# Minibinder substitutions against bacterial ribosomal protein bL12

Target, large ribosomal subunit protein bL12: MTTESLETLVEKLSNLTVLELSQLKKLLEEKWDVTASAPVVAVAAGGGGEAPVAAEPTEFAVTLEDVPADKKIGVLKVVREVTGLALKEAKEMTEGLPKTVKEKTSKSDAEDTVKKLQDAGAKASFKGL

Starting minibinder, 85 residues: SPLLARLLRELQEIMADPGRSMAEKEDALVEYEQLFEAEIERIGVLSPEDQAIVREANRVLNESLDRLARRDEEEDRARRHHHHQ

Computed backbone of the complex, before any changes:
Amino acid sequence: MTTESLETLVEKLSNLTVLELSQLKKLLEEKWDVTASAPVVAVAAGGGGEAPVAAEPTEFAVTLEDVPADKKIGVLKVVREVTGLALKEAKEMTEGLPKTVKEKTSKSDAEDTVKKLQDAGAKASFKGL
Amino acid sequence: SPLLARLLRELQEIMADPGRSMAEKEDALVEYEQLFEAEIERIGVLSPEDQAIVREANRVLNESLDRLARRDEEEDRARRHHHHQ
């Protein structure tokens, strides 16, 4: 009885794309209050490597203040580039505004970062610490 | 890995599908990046074939982000042009 139901469920699951299975997994985890291990981004994490930010005296923070809905993807790309975060983390940062994108960086880097964010259509600012 | 190849093929098909919204495609990019990362972690040591698949997947992901960003801007302009006629 239950074996027939499981076989039918397996057939339906086998016909789903990997994306649809991933969405099902996410819904089940949410329903059961269980989370698979957080993704470890060791291979693709921080693409572009670590910027030499630590080599400069850092006195400025950069804040992403607002992202228009129609510019979200362009800004997401810039955030991923300047932070080196995985796409998921970069997206979460653009959704939890306002968010500090860089905490201690040079004035020159802060200006460049704000310009890149503004060119993508975001509202961003920097301030001295 | 058959799963890595399947993930790449499915991502390419999703991004090429004109019936999917920009939001659906954005969500797909996020999910597939995670799925690639999970499978890479599971495999551990990648064969040369798997390394090539991962390089292509990264290229597709970045190109798809660029195309979605351009499409979003074009759709905004089209709405404004149509609305102002």

The site on bL12 takes in Thr17, Leu19, Glu20 and Gln23, along with much of the stretch from Ala69 to Lys91. Its helices present nonpolar side chains (Ile73, Leu76, Leu87) among basic ones (Lys72, Lys77, Arg80, Lys88, Lys91), and an adjoining loop carries Ala69, Asp70 and Lys71.

All structures and effects described here are computed predictions, plausible but unverified by measurement. Each step makes one or more substitutions in the binder and compares the result with the reference, meaning the best design so far.

## Step 1: Glu33Tyr

Glu33Tyr, in binder helix 2, sends predicted affinity down. An acidic side chain gives way to a bulky aromatic one. Neither the starting design nor the variant can be placed reliably on the target, so no contact explains the loss. Glu33 stays.

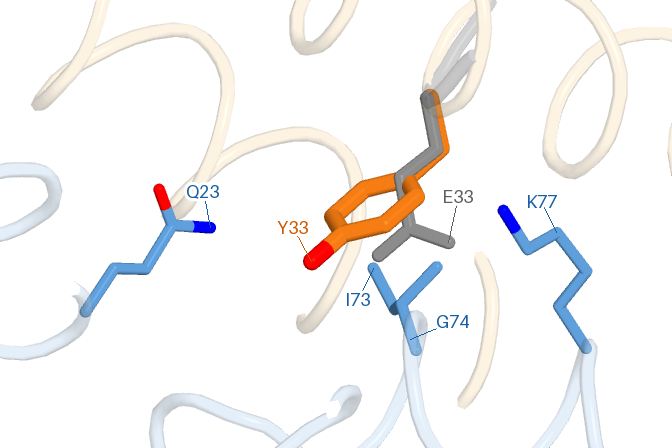
Glu33Tyr with the old side chain in gray, the new one in orange, and target Gln23, Ile73, Gly74 and Lys77 in blue. Each close-up shows one of several predicted models, with close polar atoms joined by dashes; only those that persist from model to model count as bonds in the text.

## Step 2: Glu33Gln

Glu33Gln in the binder is predicted to weaken binding. Glutamine keeps roughly the shape of glutamate but drops its charge, which suggests that the charge matters here. The binding geometry remains too uncertain to confirm this, and the substitution is dropped.

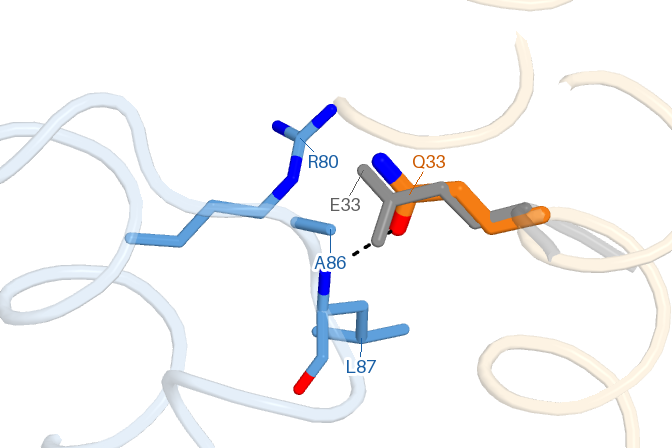
Glu33Gln with target Arg80, Ala86 and Leu87.

## Step 3: Asp66Leu

Consider Asp66Leu, in binder helix 3: relative to the reference, computed affinity is lowered. Losing an acid could be costly against a site rich in lysine, though there is no dependable pose in which to check that idea. Asp66 stays.

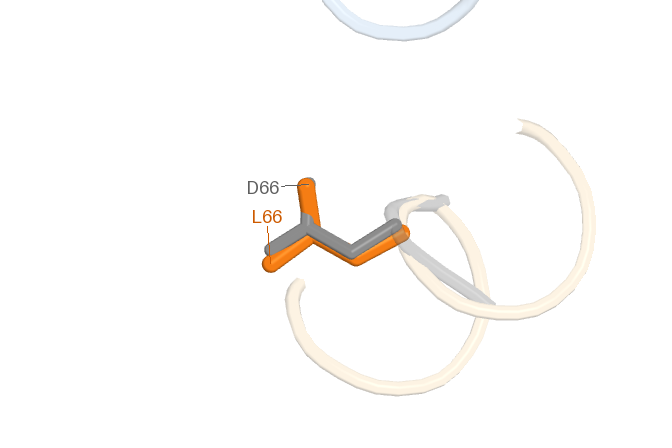
Asp66Leu, with no target residue near enough to be drawn.

## Step 4: Glu33Lys

In the Glu33Lys variant, the modelled interaction is weakened. Contacts are again unresolved, but aromatic, neutral and positive replacements all fall behind glutamate, consistent with a preference for negative charge at this position. The reference is unchanged.

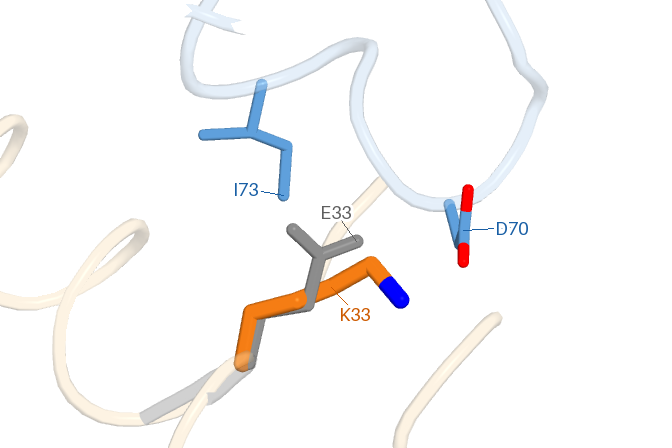
Glu33Lys with target Asp70 and Ile73.

## Step 5: Glu26Gln

The sequence containing Glu26Gln is expected to bind about as tightly as the reference. Neither has a settled pose, but the result suggests that this helix 2 charge brings little net benefit. The substitution is not carried forward.

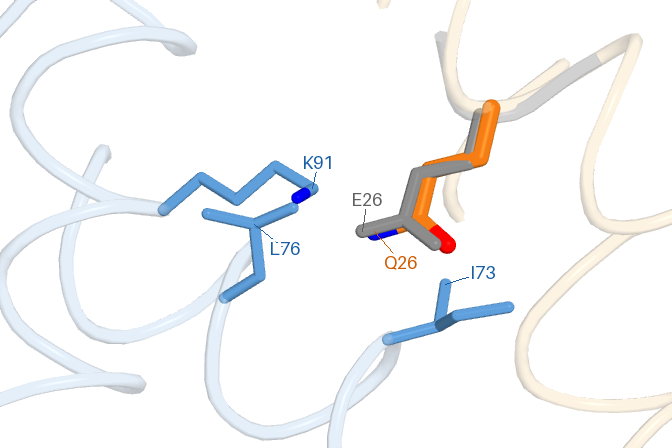
Glu26Gln with target Ile73, Leu76 and Lys91.

## Step 6: Asp76Leu

Next to the reference, the Asp76Leu variant is predicted to bind about equally well. Trading an acid for a nonpolar side chain late in helix 3 leaves the binder's placement uncertain, with no contacts to interpret. The reference stands.

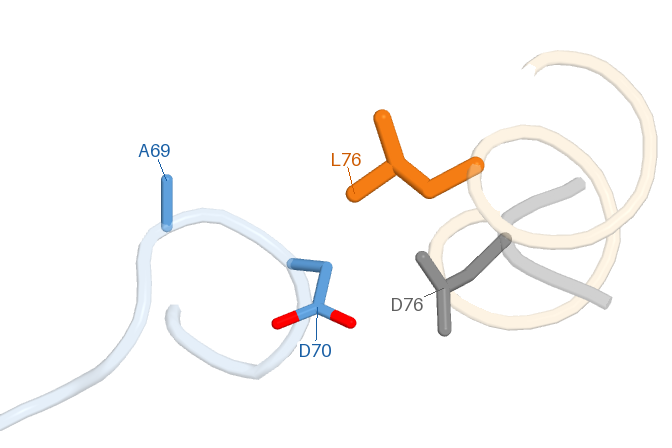
Asp76Leu with target Ala69 and Asp70.

## Step 7: Glu31Met

Glu31Met leaves predicted affinity essentially flat. Methionine puts a flexible, nonpolar chain in place of a helix 2 acid, but still yields no trustworthy pose. It is not adopted.

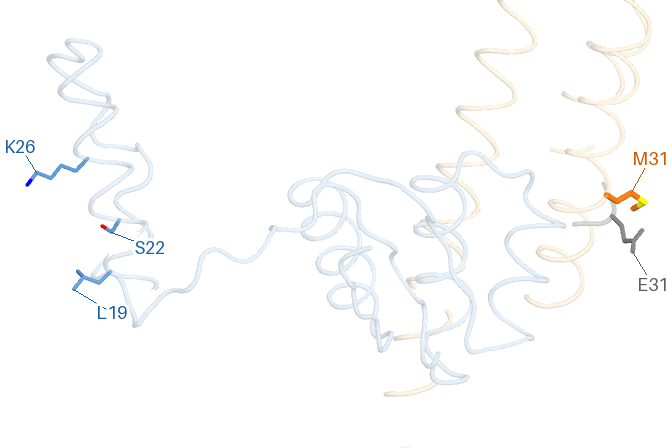
Glu31Met with target Leu19, Ser22 and Lys26.

## Step 8: Leu65Lys

Leu65Lys in binder helix 3 weakens computed binding. It replaces a branched hydrophobic group with a positive charge, and either change could suit this nonpolar and basic site poorly. Without a reliable pose, that remains an inference. Leu65 stays.

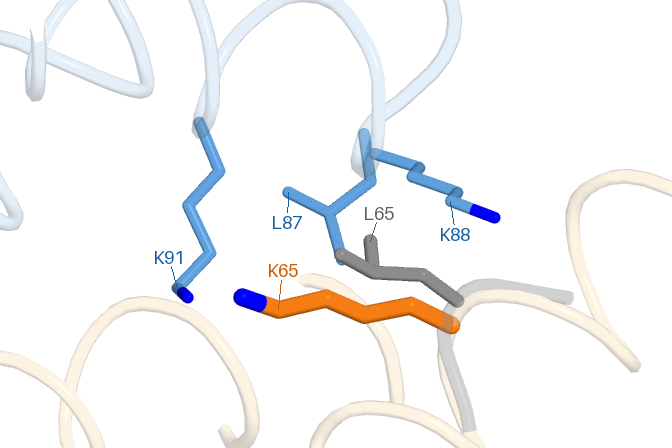
Leu65Lys with target Leu87, Lys88 and Lys91.

## Step 9: Glu31Gln + Glu33Trp

Consider Glu31Gln + Glu33Trp: predicted affinity falls below that of the reference. Helix 2 loses two acids, and the pose stays undefined. The loss fits the other results at position 33, but cannot be assigned to either substitution alone. Neither is kept.

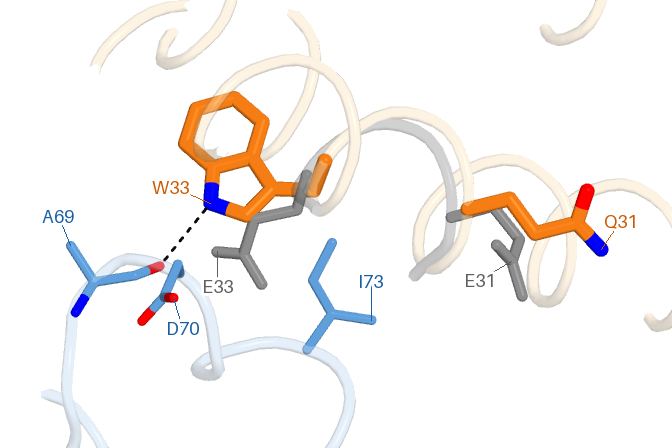
Glu31Gln + Glu33Trp with target Ala69, Asp70 and Ile73.

## Step 10: Glu37Ile

In the Glu37Ile variant, the modelled interaction is strengthened. The binder now takes a defined pose, in which Ile37 of helix 2 just grazes target Ala86. So light a contact hardly explains the gain; removing a charge from beside a nonpolar surface may contribute. This variant becomes the reference.

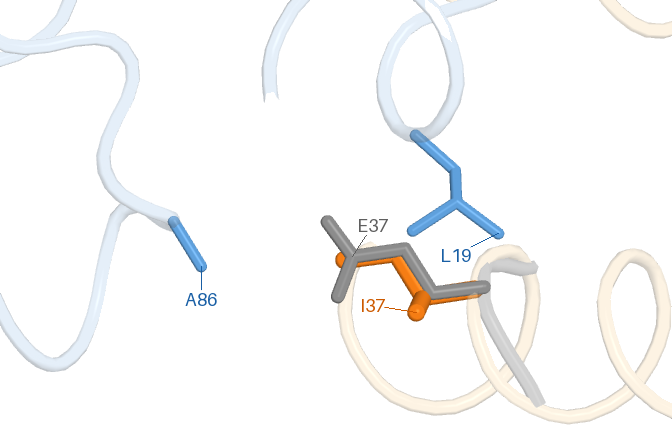
Glu37Ile with target Leu19 and Ala86.

## Step 11: Glu26Leu

The sequence containing Glu26Leu is predicted to bind more tightly. In the reference, binder Glu26 forms a salt bridge with target Lys91, whereas leucine rests against both Lys91 and target Leu76.

An exposed salt bridge often gains little over contact with water, and lysine's long hydrocarbon stem offers a packing surface. Since glutamine made little difference here, albeit in the starting design, added nonpolar contact is a likelier cause than charge removal. Leu26 joins Ile37 in the reference.

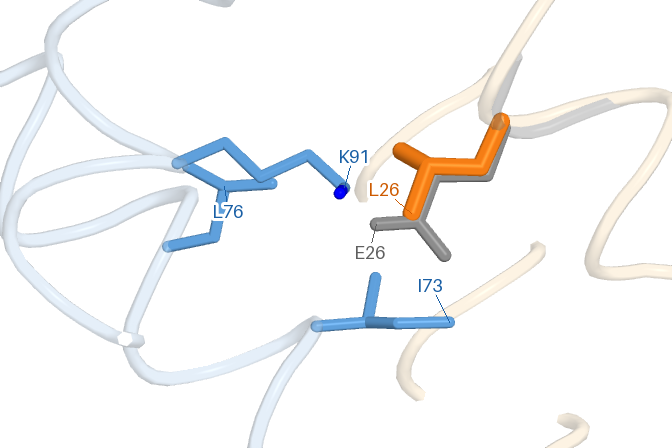
Glu26Leu with target Ile73, Leu76 and Lys91.

## Step 12: Leu65Trp

Next to the reference, the Leu65Trp variant is expected to bind far worse. Binder Leu65 lies against target Leu87, and with tryptophan the complex loses its defined arrangement. The ring is probably too large for the space. Together with the lysine result, this points to a need for a moderately sized nonpolar residue, and Leu65 stays.

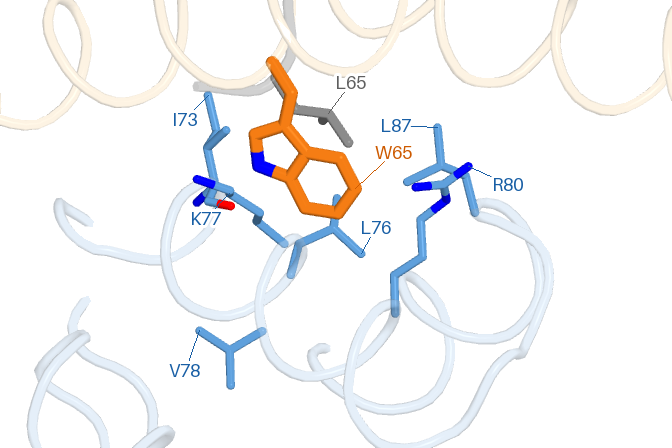
Leu65Trp overlaid on the reference pose, with target Ile73, Leu76, Lys77, Val78, Arg80 and Leu87.

## Step 13: Leu68Tyr

Leu68Tyr, in binder helix 3, brings predicted affinity down. Both side chains contact target Ile73, but the binder shifts with tyrosine in place. The larger, flatter group may keep that contact at the expense of fit elsewhere. Leu68 is retained.

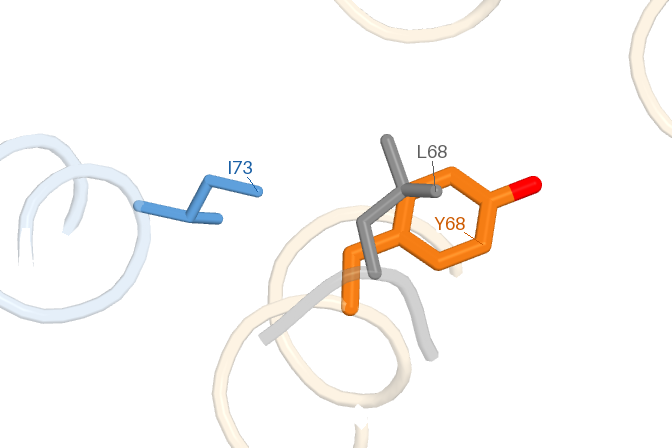
Leu68Tyr with target Ile73.

## Step 14: Leu26Trp

Leu26Trp in the binder greatly weakens modelled binding. Leucine's packing against target Leu76 and Lys91 gives way to a complex with no reliable geometry. Hydrophobicity alone seems insufficient here, and tryptophan probably overfills the space. The reference keeps Leu26.

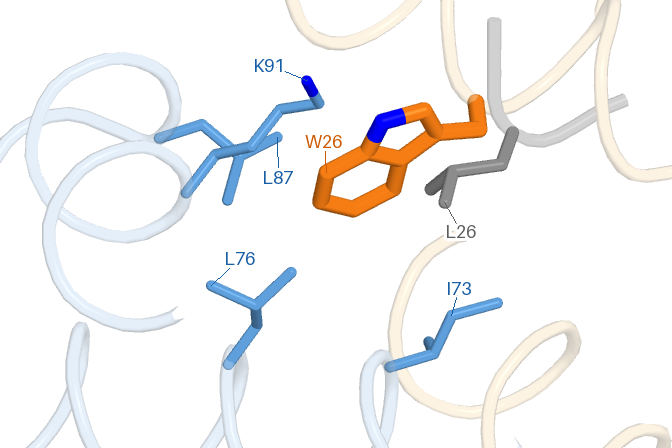
Leu26Trp with target Ile73, Leu76, Leu87 and Lys91.

## Step 15: Asp72Gln

Consider Asp72Gln, in binder helix 3: relative to the reference, computed affinity is raised. The aspartate sits against target Asp70, another acid. With glutamine the pose shifts, and the new residue hydrogen-bonds to the backbone of target Ala69, Lys72 and Ile73 while nestling against Asp70, Lys71 and Ile73.

Glutamine is uncharged, reaches farther, and can both donate and accept hydrogen bonds, which plausibly suits the backbone exposed where the target's loop enters a helix. Gln72 is carried forward.

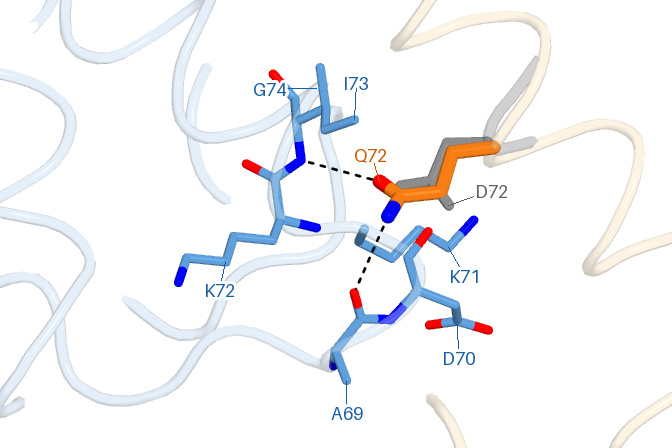
Asp72Gln with target Ala69, Asp70, Lys71, Lys72, Ile73 and Gly74.

## Step 16: Leu29Thr + Asp76Gly

In the Leu29Thr + Asp76Gly variant, the predicted interaction is strengthened. Binder position 29, in helix 2, only brushes target Leu87 before and after. In helix 3, Asp76 presses close to the like charge of target Asp70, which glycine scarcely reaches. Elsewhere, binder Met22 and Leu26 gain contact with target Ile73, and binder Val54 with target Thr17.

Relief of repulsion is a possible cause, but neither substitution is tested alone. Asp76Leu also removed this charge, without benefit, although in a design lacking a settled pose. Both substitutions are kept.

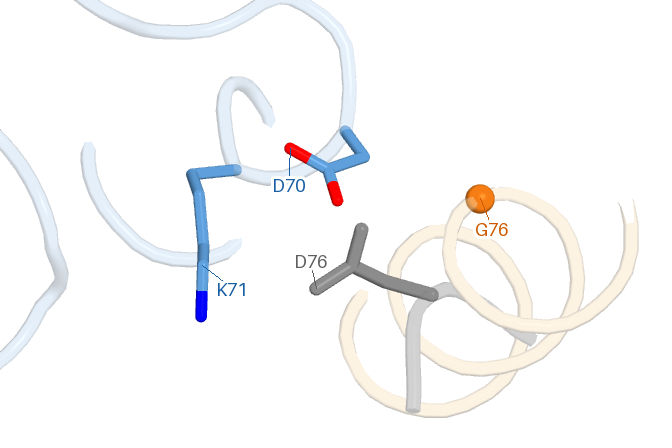
Asp76Gly with target Asp70 and Lys71.

## Glu26Leu + Leu29Thr + Glu37Ile + Asp72Gln + Asp76Gly

The best design overall is: SPLLARLLRELQEIMADPGRSMAEKLDATVEYEQLFIAEIERIGVLSPEDQAIVREANRVLNESLDRLARRQEEEGRARRHHHHQ

It is predicted to bind far better than the starting design, and its interface is modelled with confidence.

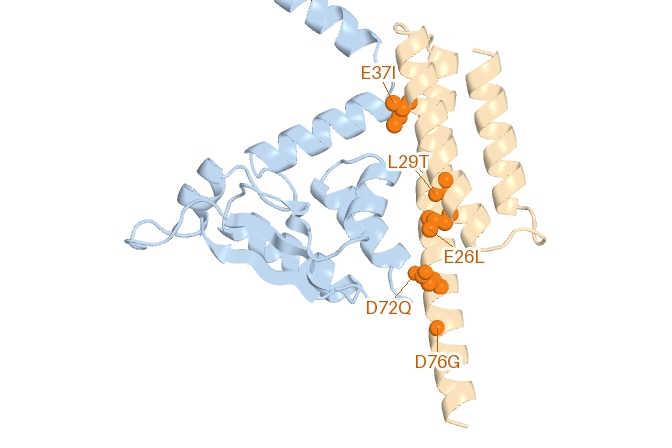
The whole final complex, with the target pale blue, the binder pale orange and side chains that differ from the start as orange spheres.

## What bL12 wants from a binder

The predictions favor aliphatic side chains against the target's nonpolar patch. In the final complex, binder Met22, Leu26, Leu68 and Ala69 gather around target Ile73, while binder Leu65 lies against target Lys77 and Leu87. Leucine is the best residue tried at binder positions 26, 65 and 68, and isoleucine is preferred to glutamate at 37.

Around that patch, the predictions favor complementary polar groups. Binder Glu33 forms a salt bridge with target Arg80 and a hydrogen bond to the backbone of target Leu87, and binder Asp66 pairs with target Lys77. These contacts may explain why replacing either acid fares poorly. At the target's loop, binder Gln72 supplies an amide for the backbone, binder Glu73 pairs with target Lys71, and binder Arg80 pairs with target Asp70.

The same predictions argue against large aromatics at binder positions 26, 65 and 68, lysine at 65, and loss of the acids at 33 and 66. They also disfavor an acid facing target Asp70, at binder position 72 and, less certainly, at 76.